Minibinder variants against an Actinomycetota ferredoxin

The starting design was an 82-residue helical minibinder that laid its first two helices against a ferredoxin from Actinomycetota.

Target sequence: MKVTVDLDKCSDHGQCVFAAPDVFALNSRGELTFRDVAKGTYVSGELDEDLRDSIEEAIDVCPMQAIEIED

Starting binder: QSVREFAEEMHEMFSGLAKTALGYRGSPSFKERGIDSMKRFVKAMRLVKQGRASEEVRRELGEVIEELISLIEELFEIARNQ

In silico complex, binder last:
Amino acid sequence: MKVTVDLDKCSDHGQCVFAAPDVFALNSRGELTFRDVAKGTYVSGELDEDLRDSIEEAIDVCPMQAIEIED
Amino acid sequence: QSVREFAEEMHEMFSGLAKTALGYRGSPSFKERGIDSMKRFVKAMRLVKQGRASEEVRRELGEVIEELISLIEELFEIARNQ
């Protein structure tokens, strides 16, 4: 499975990192590390299905609803 | 004062909680309650942004506040012991 993040919606609140620290991280500026490699929409590589539950939690806690799973 | 202003203040508090708690080795119930309260906050905030700040939304935010206060108190205790 893959995850997508709409970086235009995301406000770098950190709740997704709290929920799924194995998938999401903040850089030294307090922003999602995905901003270092993408603009607009970040699309991940293929992720282990073991991460699905934590990613779903991150989706649910995101205040801007910027995260989706792609199957 | 208004549900909208209150929810926005809670948004800032949850962001601070999440960022401060990163890397803490708190109890399993702390993370579960943090996630639950964040989910409930997001749901209520979405309704507020849609202009649907009903009595049900106000009740939900009241419950989330109580949980948030408990999480903050626990985080403060964890930080003091770390």
């Amino acid at each position: 499975m893959k995850v997508t993040v709409d970086l235009d919606k995301c406000s770098d609140h950190g709740q997704c990192v709290f929920a799924a620290p194995d998938v999401f991280a903040l850089n030294s500026r307090g922003e999602l590390t995905f901003r270092d490699v993408a603009k607009g929409t970040y699309v991940s590589g293929e992720l282990d299905e073991d991460l699905r539950d934590s990613i779903e939690e991150a989706i649910d806690v995101c205040p801007m609803q910027a995260i989706e799973i792609e199957d | 004062q208004s549900v909208r202003e209150f929810a926005e203040e809670m948004h800032e508090m949850f962001s601070g909680l999440a960022k401060t708690a990163l890397g803490y080795r708190g109890s399993p119930s702390f993370k579960e309650r943090g996630i639950d309260s964040m989910k409930r906050f997001v749901k209520a905030m979405r309704l507020v942004k849609q202009g649907r700040a009903s009595e049900e939304v106000r009740r939900e935010l009241g419950e989330v506040i109580e949980e948030l206060i408990s999480l903050i108190e626990e985080l403060f205790e964890i930080a003091r012991n770390q």

Helix 1 ran along the target's D12 to F18, with binder S15 and K19 hydrogen bonding to the backbone of target H13 and D12, respectively. Helix 2 covered the target's F18, A19 and V61 and reached its acidic E57 and D60. All structures and binding effects here, however plausible, are computed predictions rather than measurements. Each step mutated the baseline, meaning the best binder up to that point.

Step 1 made M38H in helix 2, where the methionine had rested against the target's Q15, F18 and V61. Introduced into this binder, it was a large setback for predicted binding. No reliable binding pose emerged, perhaps because a rigid, polar ring fitted poorly between two hydrophobic target side chains.

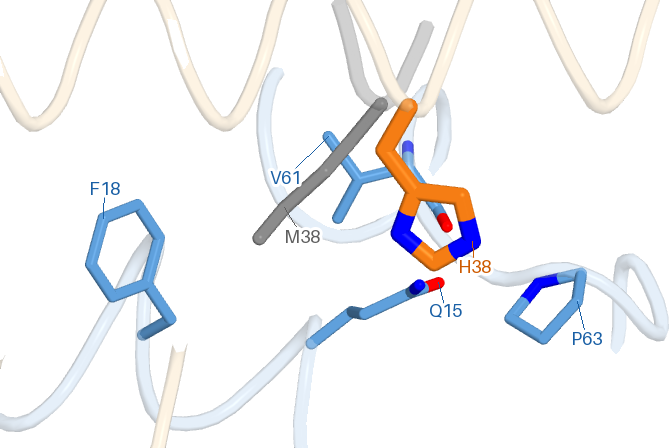
M38H overlaid on the earlier pose, with the old side chain gray, the new one orange, and target Q15, F18, V61 and P63 blue. Only one of the repeated predictions is pictured each time, with dashes for its possible hydrogen bonds; only those that persist from model to model count as bonds in the text.

Step 2 combined K39E and R46T in helix 2. The lysine had touched target E57 and D60, while the arginine had only grazed target Q65. There was reason to expect much weaker binding, and the binder could not be placed with confidence. Repulsion between the new glutamate and the two acids was a likely cause, though neither mutation was tested alone.

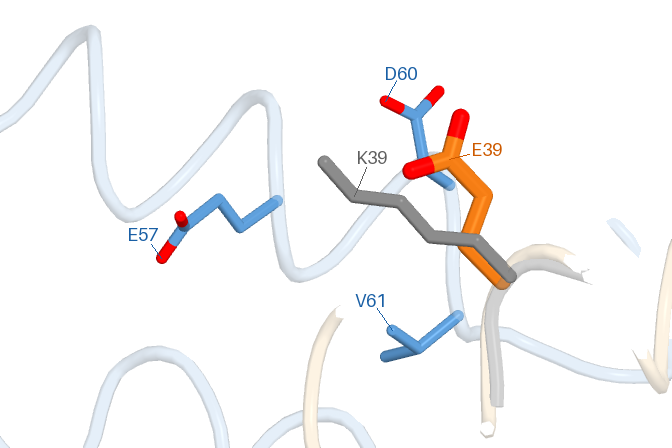
K39E overlaid on the earlier pose, with target E57, D60 and V61.

Step 3 paired I35L with M38S. The isoleucine had contacted target F18, A19 and E57, one turn from the methionine on target Q15, F18 and V61. With both installed, the design was predicted to be a far inferior binder. Its placement was uncertain, possibly because reshaping one side chain and shrinking its neighbor left target F18 poorly covered.

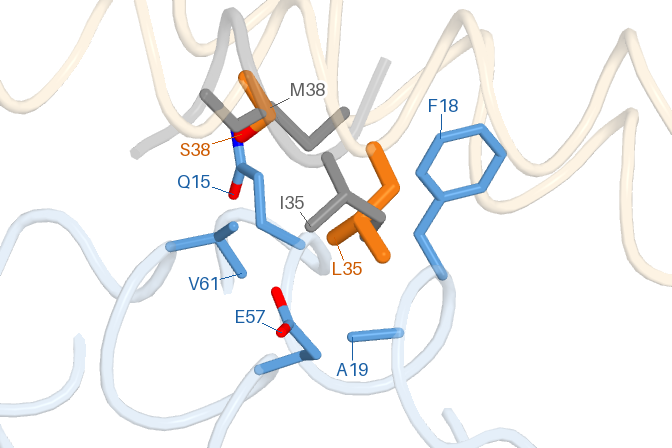
I35L and M38S with target Q15, F18, A19, E57 and V61.

Step 4 made L22A and I35Q, changing helix 1's contact with target V17 and helix 2's with target F18, A19 and E57. Placed in the baseline, the pair shifted computed binding sharply for the worse. No convincing complex formed, which may reflect the loss of hydrophobic surface from both helices.

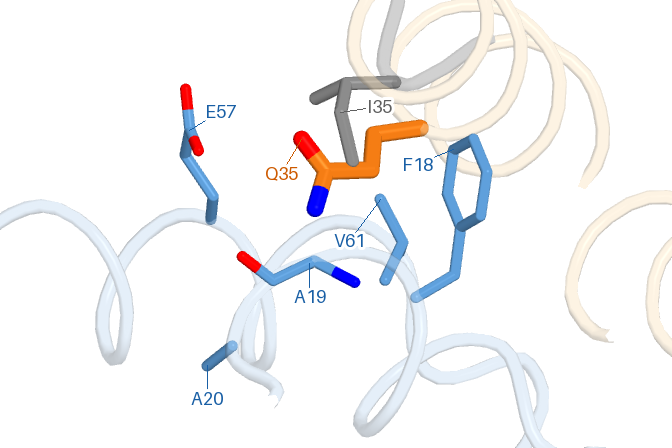
I35Q overlaid on the earlier pose, with target F18, A19, A20, E57 and V61.

Step 5 tried A18L and V42T. The alanine had sat against target Q15 and F18, and the valine against target V61. What the pair did, basically, was greatly reduce predicted binding. The pose was unresolved. Leucine may have crowded a tight spot, or threonine's hydroxyl may have suited a nonpolar contact poorly.

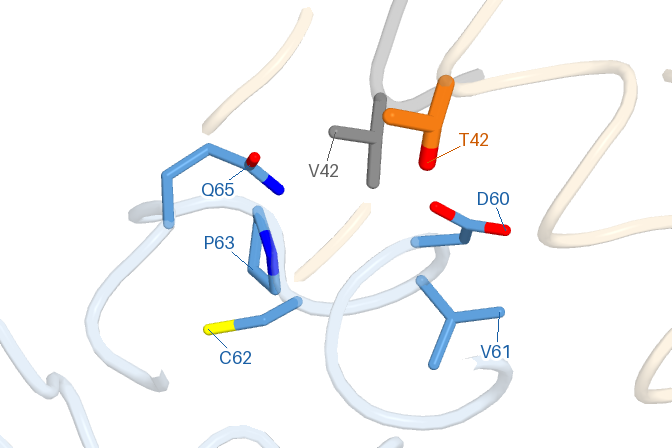
V42T with target D60, V61, C62, P63 and Q65.

Step 6 made K19M and K39A. The first lysine had bonded to the backbone of target D12 and touched target H13 and L26, and the second had lain by target E57 and D60. This variant was modelled as a much weaker binder, with no dependable pose. Losing a hydrogen bond, or two positive charges facing an acidic target, could explain that.

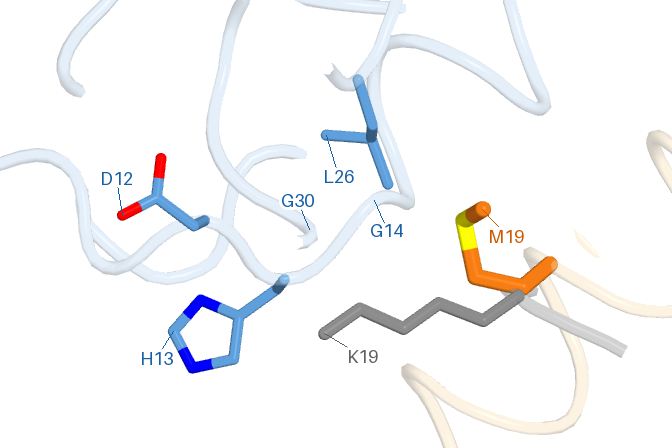
K19M overlaid on the earlier pose, with target D12, H13, G14, L26 and G30.

Step 7 made H11L in helix 1, where the histidine had met target H13 and P63. The mutation was a large improvement for predicted binding and entered the baseline. Leucine kept both partners, and binder M45 also reached target P63, although binder A18 lost touch with target F18 and binder K39 with target E57. A nonpolar side chain probably matched the proline ring better and cost less to bury.

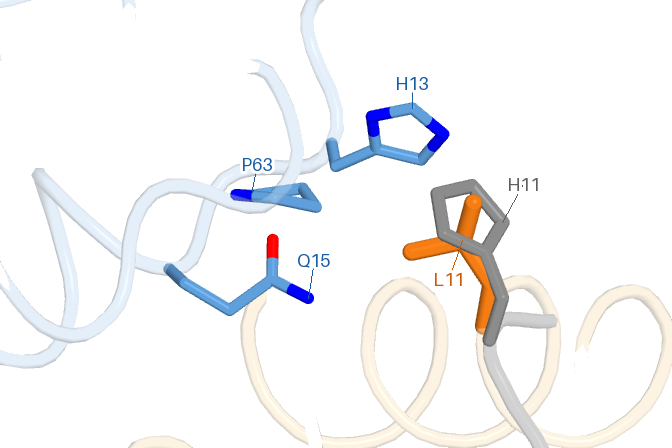
H11L with target H13, Q15 and P63.

Step 8 combined E32R in helix 2 with F76I in helix 3. Neither old residue had touched the target consistently. There was reason to expect stronger binding, and both mutations were carried forward. Binder R32 and K39 now formed salt bridges with target E57, while contacts from binder K31 to target A19 and binder I35 to target V61 lapsed. Binder I76 stayed off the interface, so the charge reversal seemed the likelier contributor, though it was not isolated.

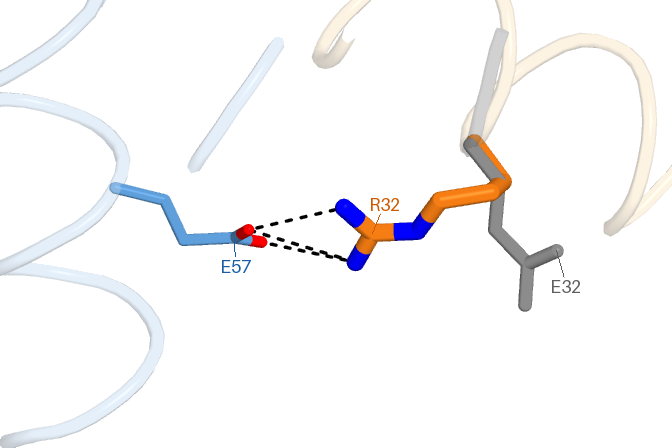
E32R with target E57.

Step 9 made A21V and V42I. The alanine had touched target F18, and the valine by now lay on target V61, C62 and P63. With these installed, the design was expected to be a far inferior binder. The pose shifted: V21 still met target F18, but I42 sat on target F18, A19 and V61. Binder L11 left target H13 and P63 for Q15 and V61, and binder S15 lost its hydrogen bond. The added bulk may have prevented the original seating.

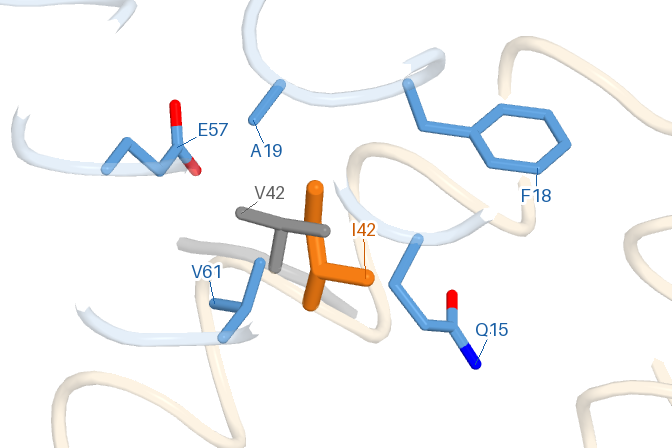
V42I with the old binder overlaid on the new pose, beside target Q15, F18, A19, E57 and V61.

Step 10 introduced A21F and L22I at helix 1 positions that had contacted target F18 and V17, respectively. In the baseline, they shifted predicted binding very unfavorably. No trustworthy pose was found. The phenyl ring may have lacked room, or isoleucine's branching may have spoiled the neighboring fit.

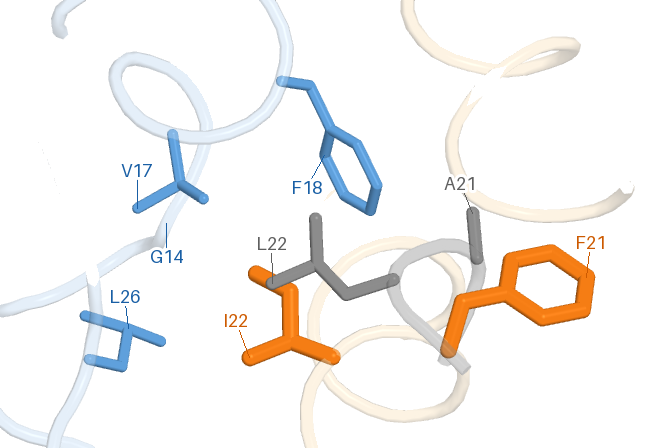
L22I and A21F with target G14, V17, F18 and L26.

Step 11 made V42H alone, replacing the valine on target V61, C62 and P63. Its basic effect was to reduce computed binding severely. Histidine touched target P63 and Q65 instead, and binder M45 lost target P63, though binder L22 gained target L26. This patch appeared to need a compact, nonpolar side chain.

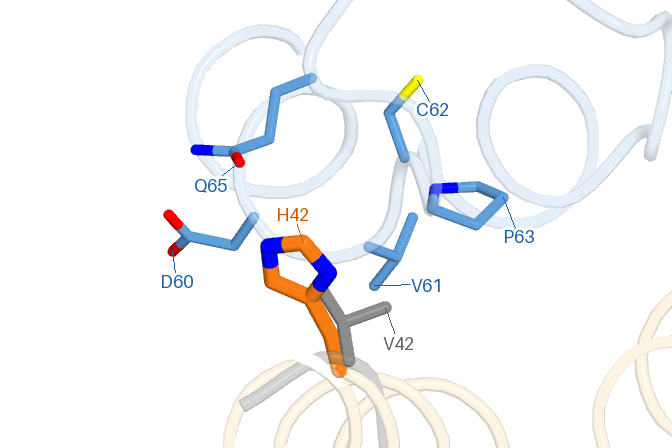
V42H with target D60, V61, C62, P63 and Q65.

Step 12 combined K31M and K39M. The first lysine had leaned on target F18, and the second had touched target D60 and formed a salt bridge with target E57. The variant was predicted to be a much weaker binder and had no well-defined pose. Methionine is long like lysine but uncharged, which suggested that charge mattered at one or both sites.

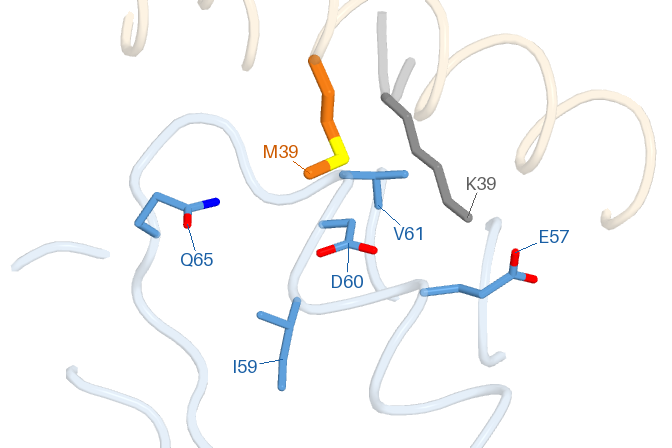
K39M overlaid on the earlier pose, with target E57, I59, D60, V61 and Q65.

Step 13 made R46K, where the arginine had come to rest on target Q65. It was a neutral change for predicted binding, and the baseline stood. Lysine only brushed that glutamine, suggesting that the arginine's contact had contributed little.

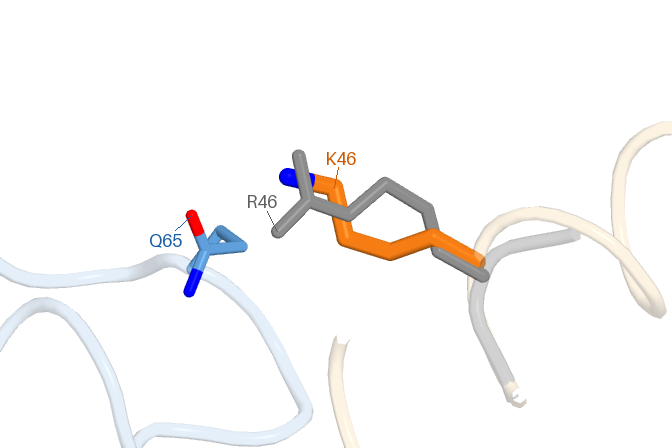
R46K with target Q65.

Step 14 tried M38T at the methionine contacting target Q15, F18 and V61. Binding was expected to be neither stronger nor weaker, and the mutation was not kept. Threonine held target Q15 and V61 but not F18, and binder F14 gained a backbone hydrogen bond to target Q15. That bond may have offset the loss, and threonine's methyl group may have offered a fit that histidine and serine could not.

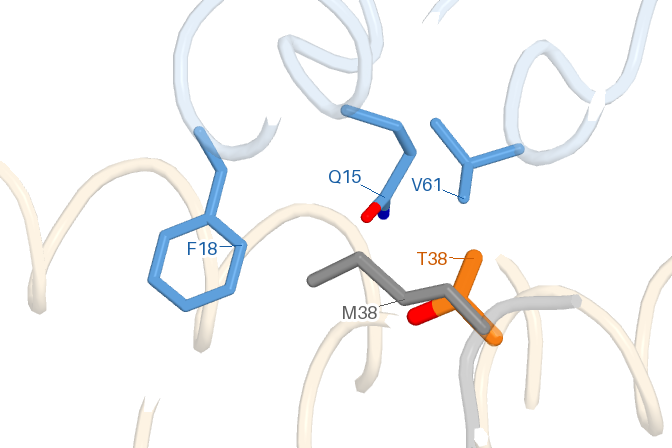
M38T with target Q15, F18 and V61.

Step 15 paired G26I with R46I. The glycine, in the loop between helices 1 and 2, had made no lasting target contact, and the arginine had touched target Q65. With both installed, the design was predicted to be a superior binder and became the baseline. I26 reached target F18, and I46 kept the contact with target Q65. Extra hydrophobic cover for the aromatic ring was a plausible reason, but either mutation could have contributed.

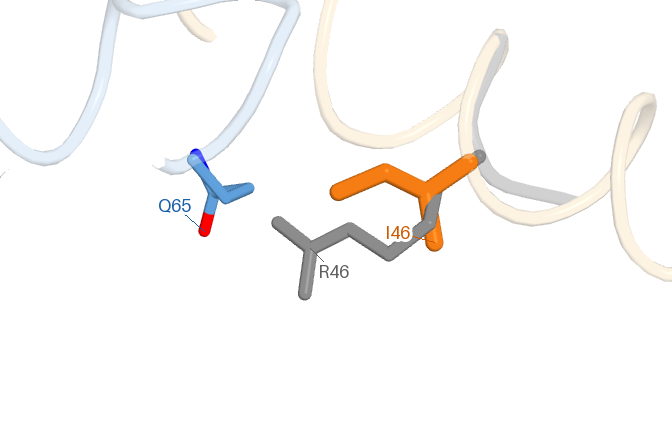
R46I with target Q65.

Step 16 made L11F and A21S, where leucine had met target H13 and P63 and alanine had met target F18. Together they moved modelled binding strongly in the wrong direction. The pose was left in doubt. Phenylalanine may have been too bulky, or serine too polar beside the target's ring.

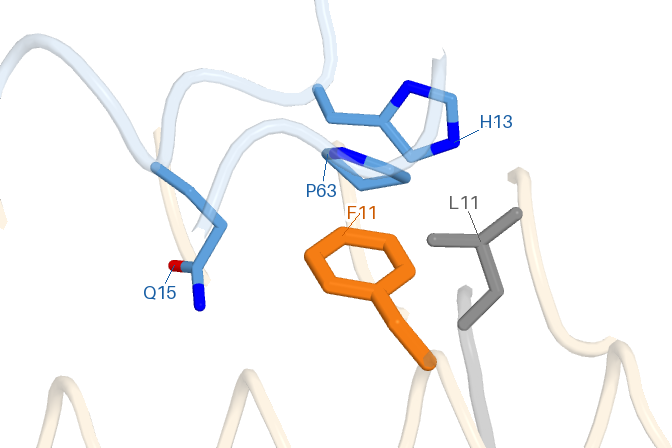
L11F with target H13, Q15 and P63.

Step 17 made I65H in helix 3, at a residue with no regular target contact. It basically left predicted binding as it was and was not adopted. Histidine also stayed clear of the target, which probably explained the lack of effect.

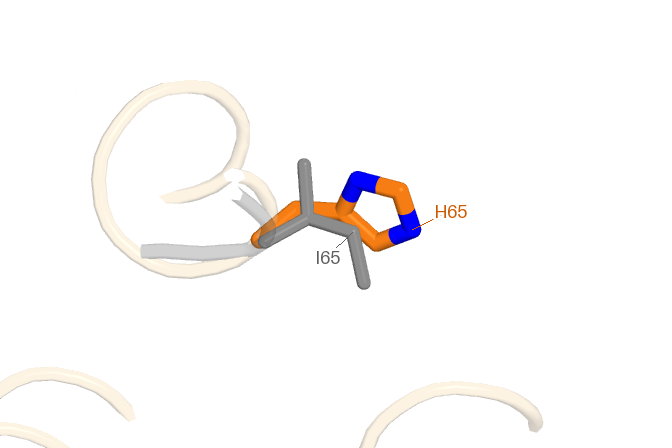
I65H, with no target residue near enough to be drawn.

The best design came from step 15 and carried H11L, G26I, E32R, R46I and F76I. It had a confidently modelled interface and was predicted to bind far better than the start.

Final binder: QSVREFAEEMLEMFSGLAKTALGYRISPSFKRRGIDSMKRFVKAMILVKQGRASEEVRRELGEVIEELISLIEELIEIARNQ

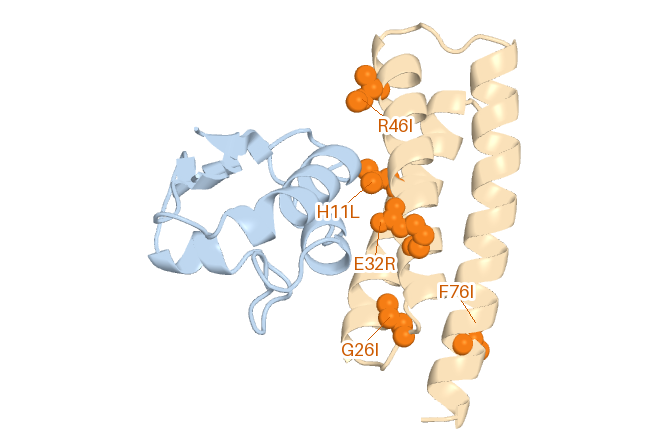
The final complex, with the target pale blue, the binder pale orange, and side chains that differ from the start as orange spheres.

Overall, the predictions favored surrounding the target's F18 with nonpolar surface, supplied by binder A18, A21, I26, F30, I35, M38 and probably the carbon chain of K31, with binder L22 on target V17. Around the target's P63, they favored leucine at binder position 11 and a compact valine at 42, supported by binder M45. The preferred polar contacts were hydrogen bonds from binder S15 and K19 to the target's loop backbone, and positive charges at binder positions 32 and 39 facing the target's acidic helix.

Binder position 46 was tolerant, and 38 accepted threonine. The clearest things to avoid were histidine at 38 or 42. On the evidence of paired mutations only, the predictions also argued against enlarging the binder's alanines at 18 and 21, replacing its L22 or I35, or removing positive charge from its interface lysines.